# Designing a minibinder for a PadR-family regulator

The target is a transcription regulator PadR N-terminal domain-containing protein from Lactobacillales.

Target sequence: MNNSQLLKGTLEGCVLAILNTKEVYGYELVYLLRQKGFNQVVGGTIYPLLQKLERQGCVTSIKRPSEDGPDRKYYTLTAKGQQQLAQFDKEWQTLTTIVADLLHTNQEEQE

Starting binder: SFKERQKEQIELFIEDAKSKSPEETTEAFVAMLQFLLDEGGSRAKISREEVERYSARARETGDVEEQLAFLRKLKARYDQ

Co-folded model of the target and the binder:
């Protein structure tokens, strides 16, 4: 999936969704997003989102020991973050319904 | 491996910069340096002082070619 304004508008919600299932560190988050099809996501893409979410109280971080060296910063979703994810989910369902309706109208070729 | 992950992130950033404005690249560059510092821990090939210095310079100048040149130099540091 190529980078776009559409991608930017949905990426924050996708980050929240991943964090709702488990805590992750930064490289792991990048890996998971790329495996889902966000092929242009790198650390520079997601780190501003993580910092924003942390400032808003939606995400928190803790340091844990790592086999590869010093402690790693792990991110986890807060209760406020769970509320933000629920809001995104509702908004996404509304948006996708609207877009699907408009696209079906075009495919029916009323014209 | 750790070294390969760091190099891959840098390579992907440089490729992605081809489709970004200079302002977007500068903001992403600053974030990328902080990401590499934090994810690298004691193995980071960039210091906090360097992150602060190059981030400030990038914000002041917006010079994408200088930013990409530094990233290529940083990538080479992982090739000991």
């Amino acid at each position: 999936m190529n980078n776009s304004q559409l991608l930017k508008g949905t990426l924050e919600g996708c980050v929240l969704a991943i964090l709702n299932t488990k805590e992750v560190y930064g490289y792991e988050l990048v890996y998971l997003l790329r495996q889902k099809g966000f092929n242009q996501v790198v650390g520079g893409t997601i780190y501003p989102l993580l910092q924003k979410l942390e400032r808003q109280g939606c995400v928190t971080s803790i340091k844990r020991p790592s086999e590869d060296g010093p402690d790693r910063k792990y991110y986890t979703l807060t209760a406020k973050g769970q509320q933000q994810l629920a809001q995104f989910d509702k908004e996404w369902q509304t948006l996708t319904t609207i877009v699907a309706d408009l696209l079906h109208t075009n495919q029916e070729e009323q014209e | 491996s750790f070294k390969e992950r760091q190099k891959e992130q840098i390579e992907l950033f440089i490729e992605d910069a081809k489709s970004k404005s200079p302002e977007e690249t500068t903001e992403a560059f600053v974030a990328m340096l902080q990401f590499l510092l934090d994810e690298g821990g004691s193995r980071a090939k960039i210091s906090r002082e360097e992150v602060e210095r190059y981030s400030a310079r990038a914000r002041e100048t917006g010079d994408v070619e200088e930013q990409l040149a530094f990233l290529r130099k940083l990538k080479a540091r992982y090739d000991q």

Nothing here was measured: all structures and binding effects are computational predictions.

## Contacts along both helices

Imagine the starting binder, our first parent, with Leu12Val, Lys20Ile and Asp38Arg. Leu12 rests against target Arg34 and Val42, Lys20 grazes target Asn3, and Asp38 hydrogen-bonds to target Tyr47. How would affinity compare? It is predicted to fall. No reliable pose emerges, and the three effects cannot be separated.

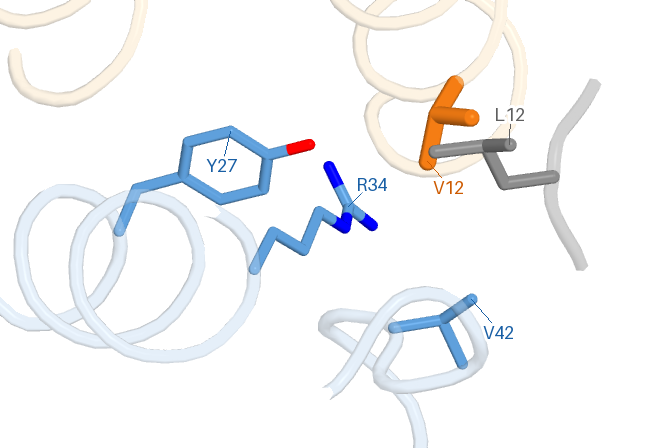
Leu12Val near target Arg34 and Val42, with the old side chain gray, the new one orange and target residues blue. Dashes in these pictures mark polar contacts in a single prediction; the description keeps to bonds found in a majority of the models.

Does a variant with Glu39Ile and Ser42Val hold on more tightly? Glu39 hydrogen-bonds to the backbone of target Gly26 and Tyr27, while Ser42 touches target Pro70. Seemingly not: its predicted grip loosens, leaving no dependable pose. Isoleucine's side chain cannot make those bonds, which may contribute.

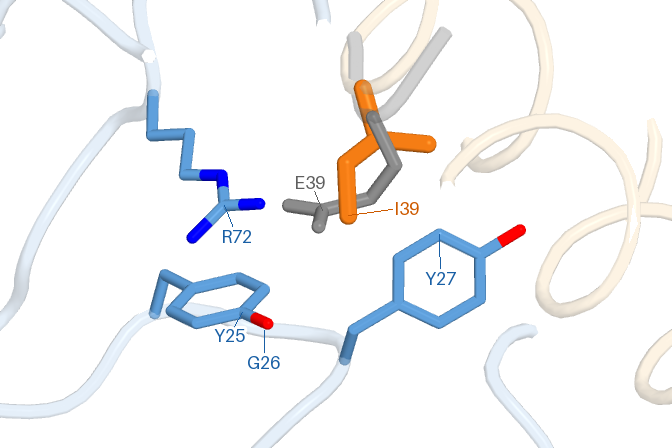
Glu39Ile beside target Gly26 and Tyr27.

Can we say that Gln9Met with Glu11Arg outperforms the parent? Gln9 lies against target Tyr27 and Val42 and bonds to the Gly43 backbone; Glu11 has no steady partner. No, the variant is predicted to underperform, and its placement is uncertain. Losing glutamine's polar tip is a plausible cause.

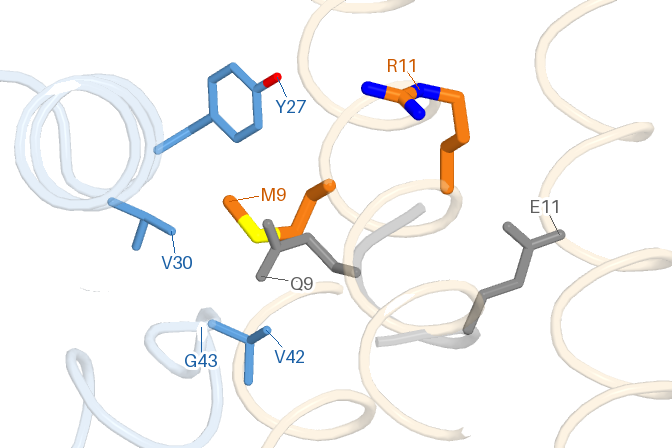
Gln9Met and Glu11Arg, with target Tyr27, Val42 and Gly43.

Ala31 sits against target Gly44 and Pro48. Is Ala31Ser a gain, a loss or neutral? Neutral, by prediction. Serine keeps the same partners, so its smallness probably suffices and its hydroxyl adds little. Ala31 stays.

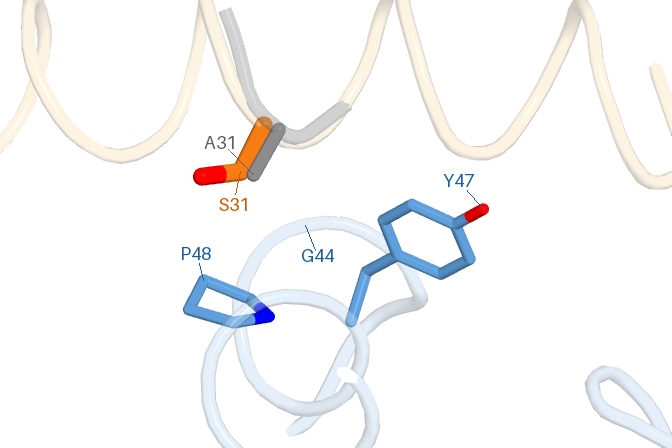
Ala31Ser beside target Gly44 and Pro48.

Does the binder do better with Arg5Tyr and Glu24Lys? Arg5 touches target Tyr27 and forms a salt bridge with Asp68, but lies near the target's positive Arg72; Glu24 has no regular contact. No, computed binding is about the same, and neither is kept. Tyr5 leans on target Tyr27 and bonds to its backbone, while Lys24 approaches target Lys8. Losing a salt bridge and exchanging one repulsion for another may offset the new bond.

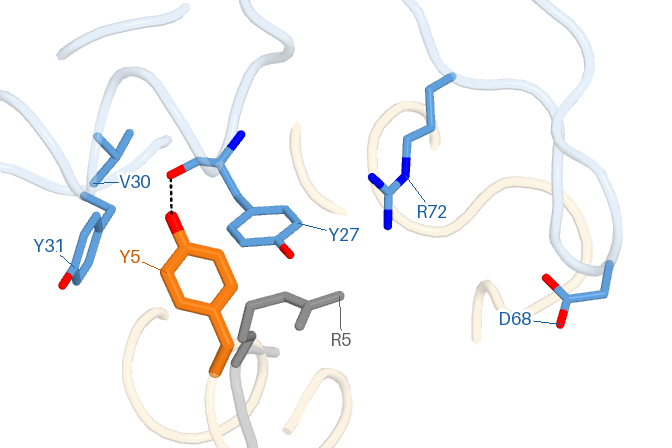
Arg5Tyr among target Tyr27, Asp68 and Arg72.

Suppose we make Asp16Gln, where the aspartate brushes target Asn3 and Gln40, and Glu39Met, at the backbone-binding glutamate. What happens to affinity? It is predicted to be roughly unchanged, so the parent stays. Gln16 bonds to the target's Gln40 backbone. Met39 nestles against target Gly26, Tyr47 and Tyr75, and its backbone bonds to Tyr25. These contacts may compensate for the glutamate's.

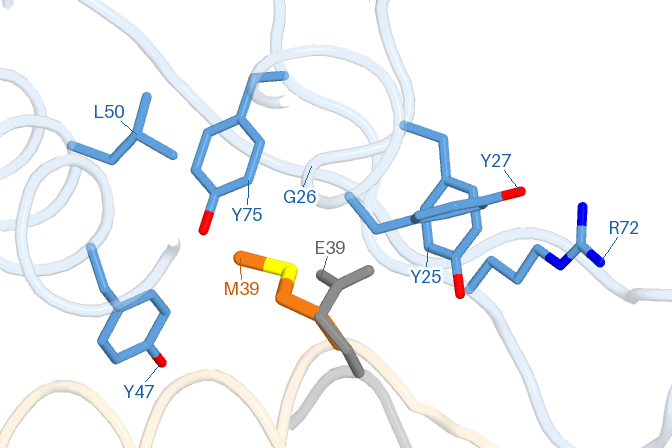
Glu39Met with target Tyr25, Gly26, Tyr47 and Tyr75.

Met32 covers target Gly43 and Gly44. Do Met32Arg and Glu39Asp, which shortens that same glutamate, tighten the hold? Apparently not; modelled binding weakens and no convincing pose appears. Aspartate may fall short of the target backbone, or arginine may fit poorly over the glycines.

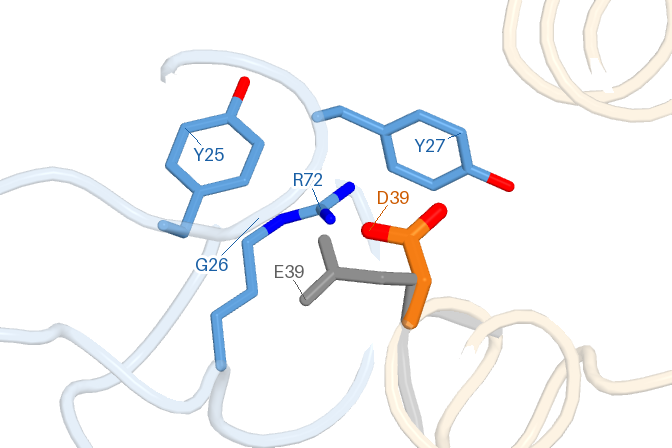
Glu39Asp overlaid on the parent's pose, near target Gly26 and Tyr27.

Would Gln9Leu, Leu12Phe and Glu39Arg together beat the parent? The original residues meet target Gly43, Val42 and Gly26, respectively, among others. They would not: predicted binding is worse, with no trustworthy pose. Reversing the charge at position 39 could repel backbone NH groups, although either other substitution might also hurt.

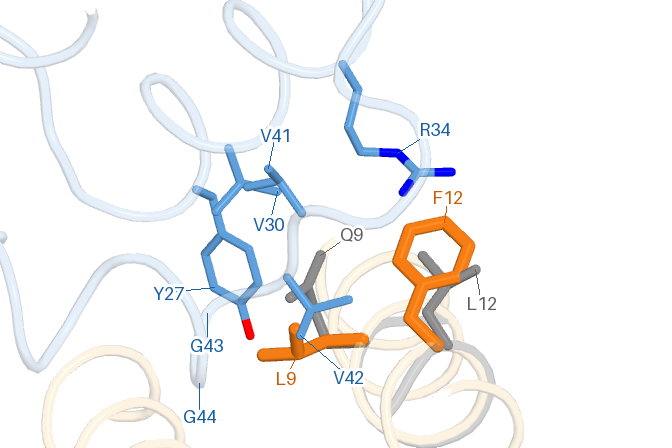
Gln9Leu and Leu12Phe overlaid on the parent's pose, near target Tyr27, Arg34 and Val42.

How should we class Gln9Ala alone, which trims the side chain touching target Tyr27, Val42 and Gly43? As a predicted loss, without a settled pose. Here the cost belongs to one position. Since the methionine and leucine variants also fare worse, the site probably wants both reach and polarity.

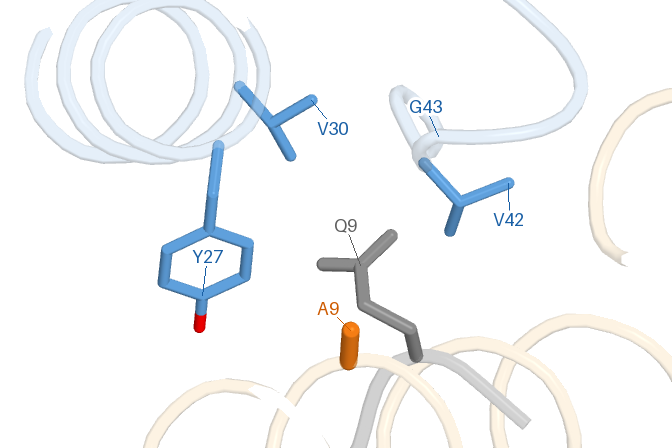
Gln9Ala near target Tyr27, Val42 and Gly43.

## Around the target's glycine pair and Tyr27

Is binding better with Met32Gln, over target Gly43 and Gly44, and Gln34Arg, against target Tyr47? Yes, the prediction improves, and this variant becomes the parent. Gln32 hydrogen-bonds to the target's Gly44 backbone, while Arg34 keeps the tyrosine contact. Glycine leaves backbone accessible to an amide, and arginine can lie along an aromatic ring, so either could help.

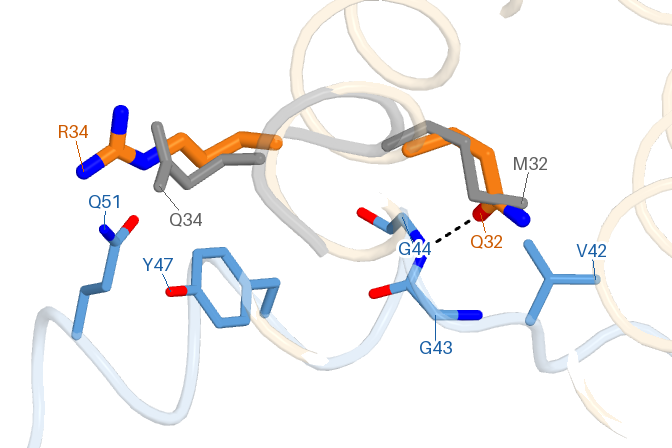
Met32Gln and Gln34Arg with target Gly43, Gly44 and Tyr47.

Now picture Phe35Leu, replacing a ring that contacts target Gly26, Tyr27, Gly43 and Tyr47. Where does affinity go? Up, according to the prediction, giving a new parent. Leu35 retains only target Gly43 and Tyr47. The binder's Glu8 gains a hydrogen bond to target Tyr27, while its Gln6 and Gln9 lose theirs to Tyr27 and Gly43. These contacts do not clearly explain the gain.

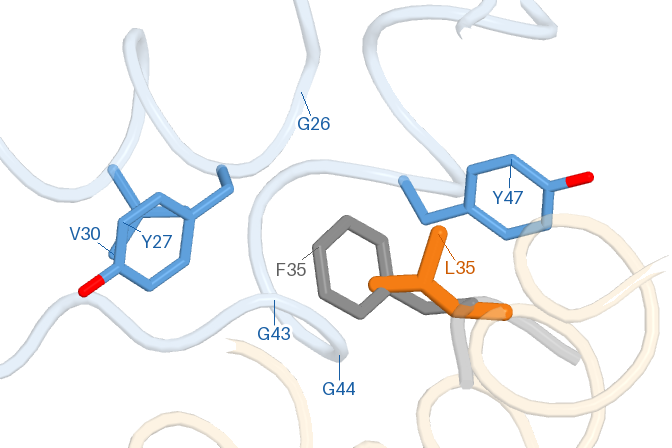
Phe35Leu among target Gly26, Tyr27, Gly43 and Tyr47.

Does the grip tighten with Arg5Glu and Leu35Phe? Arg5 still lies by target Asp68 and Arg72, and Leu35 by Gly43 and Tyr47. Seemingly yes: predicted binding is far better, and both are carried forward. Glu5 forms a salt bridge with target Arg72 and a hydrogen bond to Tyr25. Phe35 again spreads across the target's Gly26, Tyr27, Val30, Gly43 and Tyr47.

This variant differs from the parent before Phe35Leu only by Arg5Glu, so the advance over that design belongs to the glutamate. Turning repulsion into attraction at target Arg72 is the likely reason.

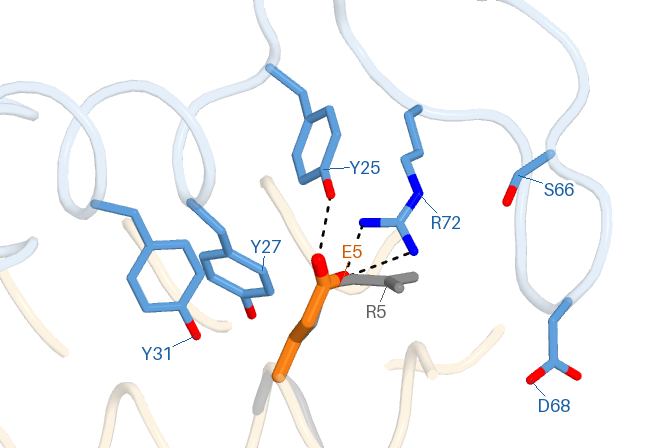
Arg5Glu with target Tyr25, Tyr27, Asp68 and Arg72.

## The rim and the second helix

Asp16 now touches target Gln40 and Val42, and Glu39 bonds to the target's Gly26 backbone. Is it fair to say Asp16Arg with Glu39Ala surpasses the parent? No, it is predicted to do far worse. The pose shifts: Arg16 bonds to the target's Gln40 backbone, Ala39 touches only Tyr27, and the binder's Glu5 loses target Tyr25. Alanine may be too small to replace the glutamate's anchoring, though Arg16 could also drive the shift.

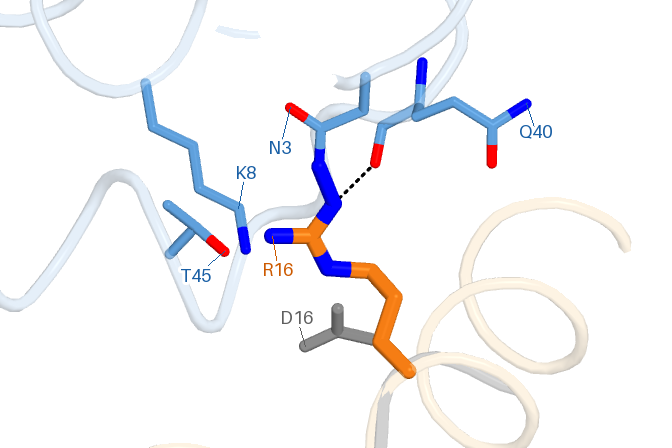
Asp16Arg near target Gln40 and Thr45, with the parent overlaid on the variant's pose.

What about Glu11Arg, Asp16Tyr and Ser42Glu: gain, loss or neither? Glu11 has no lasting contact, Asp16 meets target Gln40 and Val42, and Ser42 skims target Pro70. A computed gain, and all three enter the parent. Tyr16 lies on target Val42 and Thr45, Glu42 touches Pro70 despite the target's like-charged Asp71, and Arg11 remains unpartnered. The ring's broader packing may help, but its contribution is not isolated.

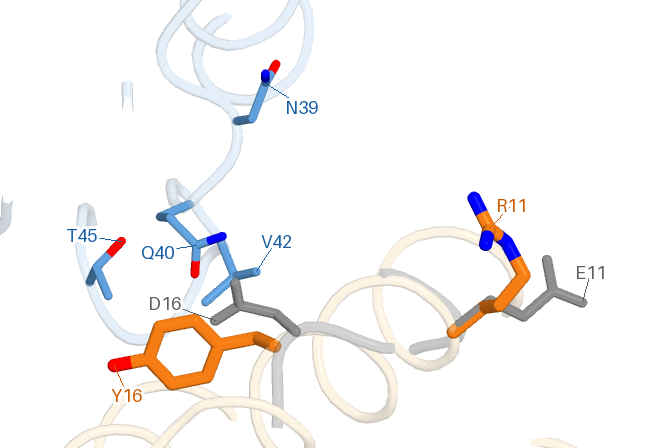
Asp16Tyr and Glu11Arg, with target Gln40, Val42 and Thr45.

Do Ala28Lys, Gln32Arg and Arg34Tyr improve binding? Ala28 touches target Gly44, Gln32 bonds to the backbone of both target glycines, and Arg34 rests on target Tyr47. No, the prediction is far worse and yields no credible pose. Two long, positive side chains may crowd the glycines, and Tyr34's effect is unknown.

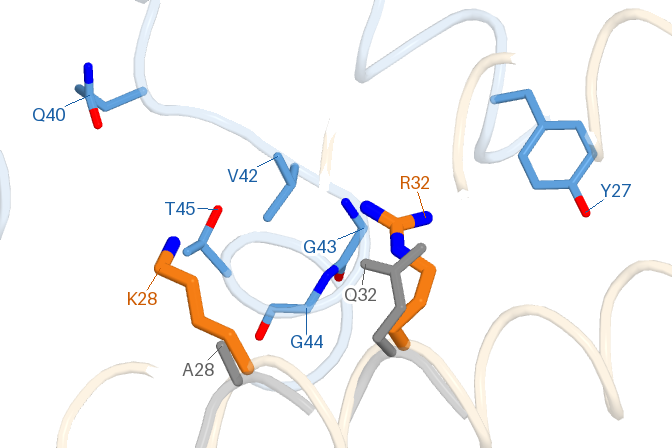
Gln32Arg and Ala28Lys overlaid on the parent's pose, near target Gly43 and Gly44.

Consider Ala31Val, Glu39Arg and Gly40Lys. Ala31 adjoins target Gly44 and Pro48, Glu39 bonds to target Gly26 and Tyr27, and Gly40 scarcely reaches target Tyr27 and Pro70. How would affinity change? It is expected to drop sharply, with no reliable placement. Valine may be too bulky, and the added positive charges may clash with target Arg72 and Lys73.

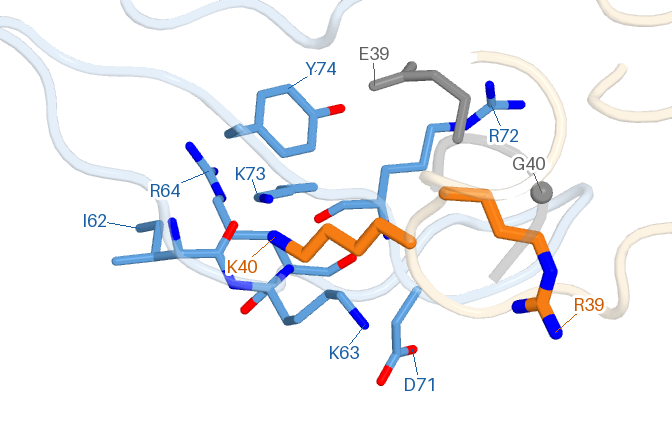
Glu39Arg and Gly40Lys overlaid on the parent's pose, near target Asp71, Arg72 and Lys73.

Do Ala28Lys and Gln32Ile, both at residues facing target Gly44, give a firmer hold? Seemingly not; the modelled grip loosens greatly. Lys28 touches target Gly44 and Thr45, while Ile32 meets Gly43 without glutamine's hydrogen bonds. The binder's Tyr16 loses target Thr45, and its Glu39 loses the bond to Gly26. Lysine may displace the tyrosine, or branched isoleucine may sit poorly against the backbone.

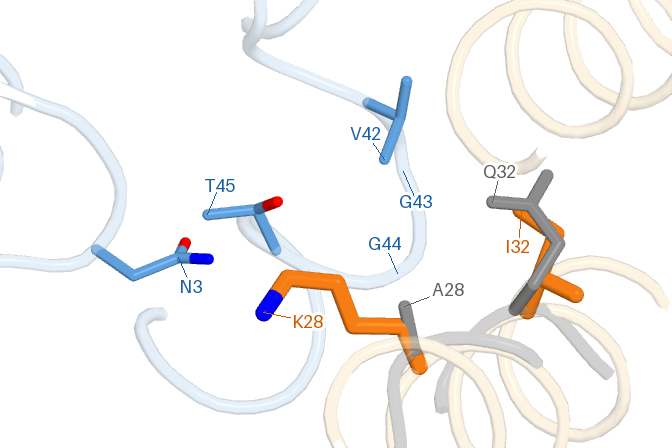
Gln32Ile and Ala28Lys with target Gly43, Gly44 and Thr45.

## What the target wants

The best design carries Arg5Glu, Glu11Arg, Asp16Tyr, Met32Gln, Gln34Arg and Ser42Glu. It is predicted to bind far better than the start, with a confidently modelled interface.

Final binder: SFKEEQKEQIRLFIEYAKSKSPEETTEAFVAQLRFLLDEGGERAKISREEVERYSARARETGDVEEQLAFLRKLKARYDQ

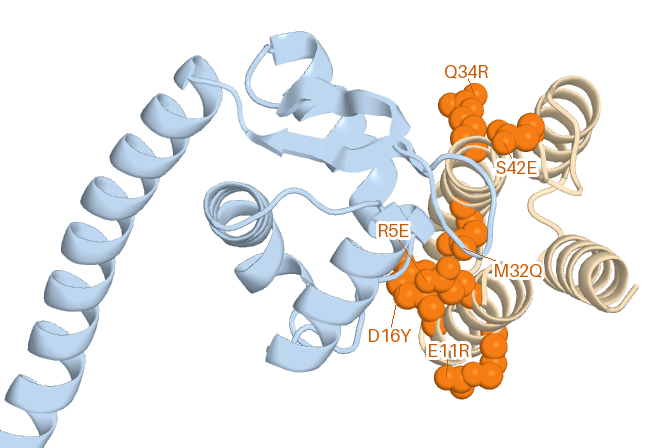
The final complex, with the target pale blue, the binder pale orange and substituted side chains as orange spheres.

On the binder's first helix, the predictions favor an acid at position 5, facing target Arg72 and Tyr25, and a long, polar glutamine at 9, against target Tyr27. Tyrosine at 16 appears to suit target Val42 and Thr45, though it is only tested in combination.

On the second helix, they favor small residues at 28 and 31 and glutamine at 32, along the target's glycine pair. Binder Arg34 and Asp38 engage target Tyr47. Position 35 needs hydrophobic bulk in the designs seen: phenylalanine covers more surface, but leucine does better in the one direct comparison. Glutamate at 39 anchors the backbone of target Gly26 and Tyr27, with methionine a possible alternative.

The predictions discourage nonpolar residues at 9. They also caution against lysine at 28, arginine or isoleucine at 32, and short, branched or positive side chains at 39, although each of these appears only alongside other substitutions.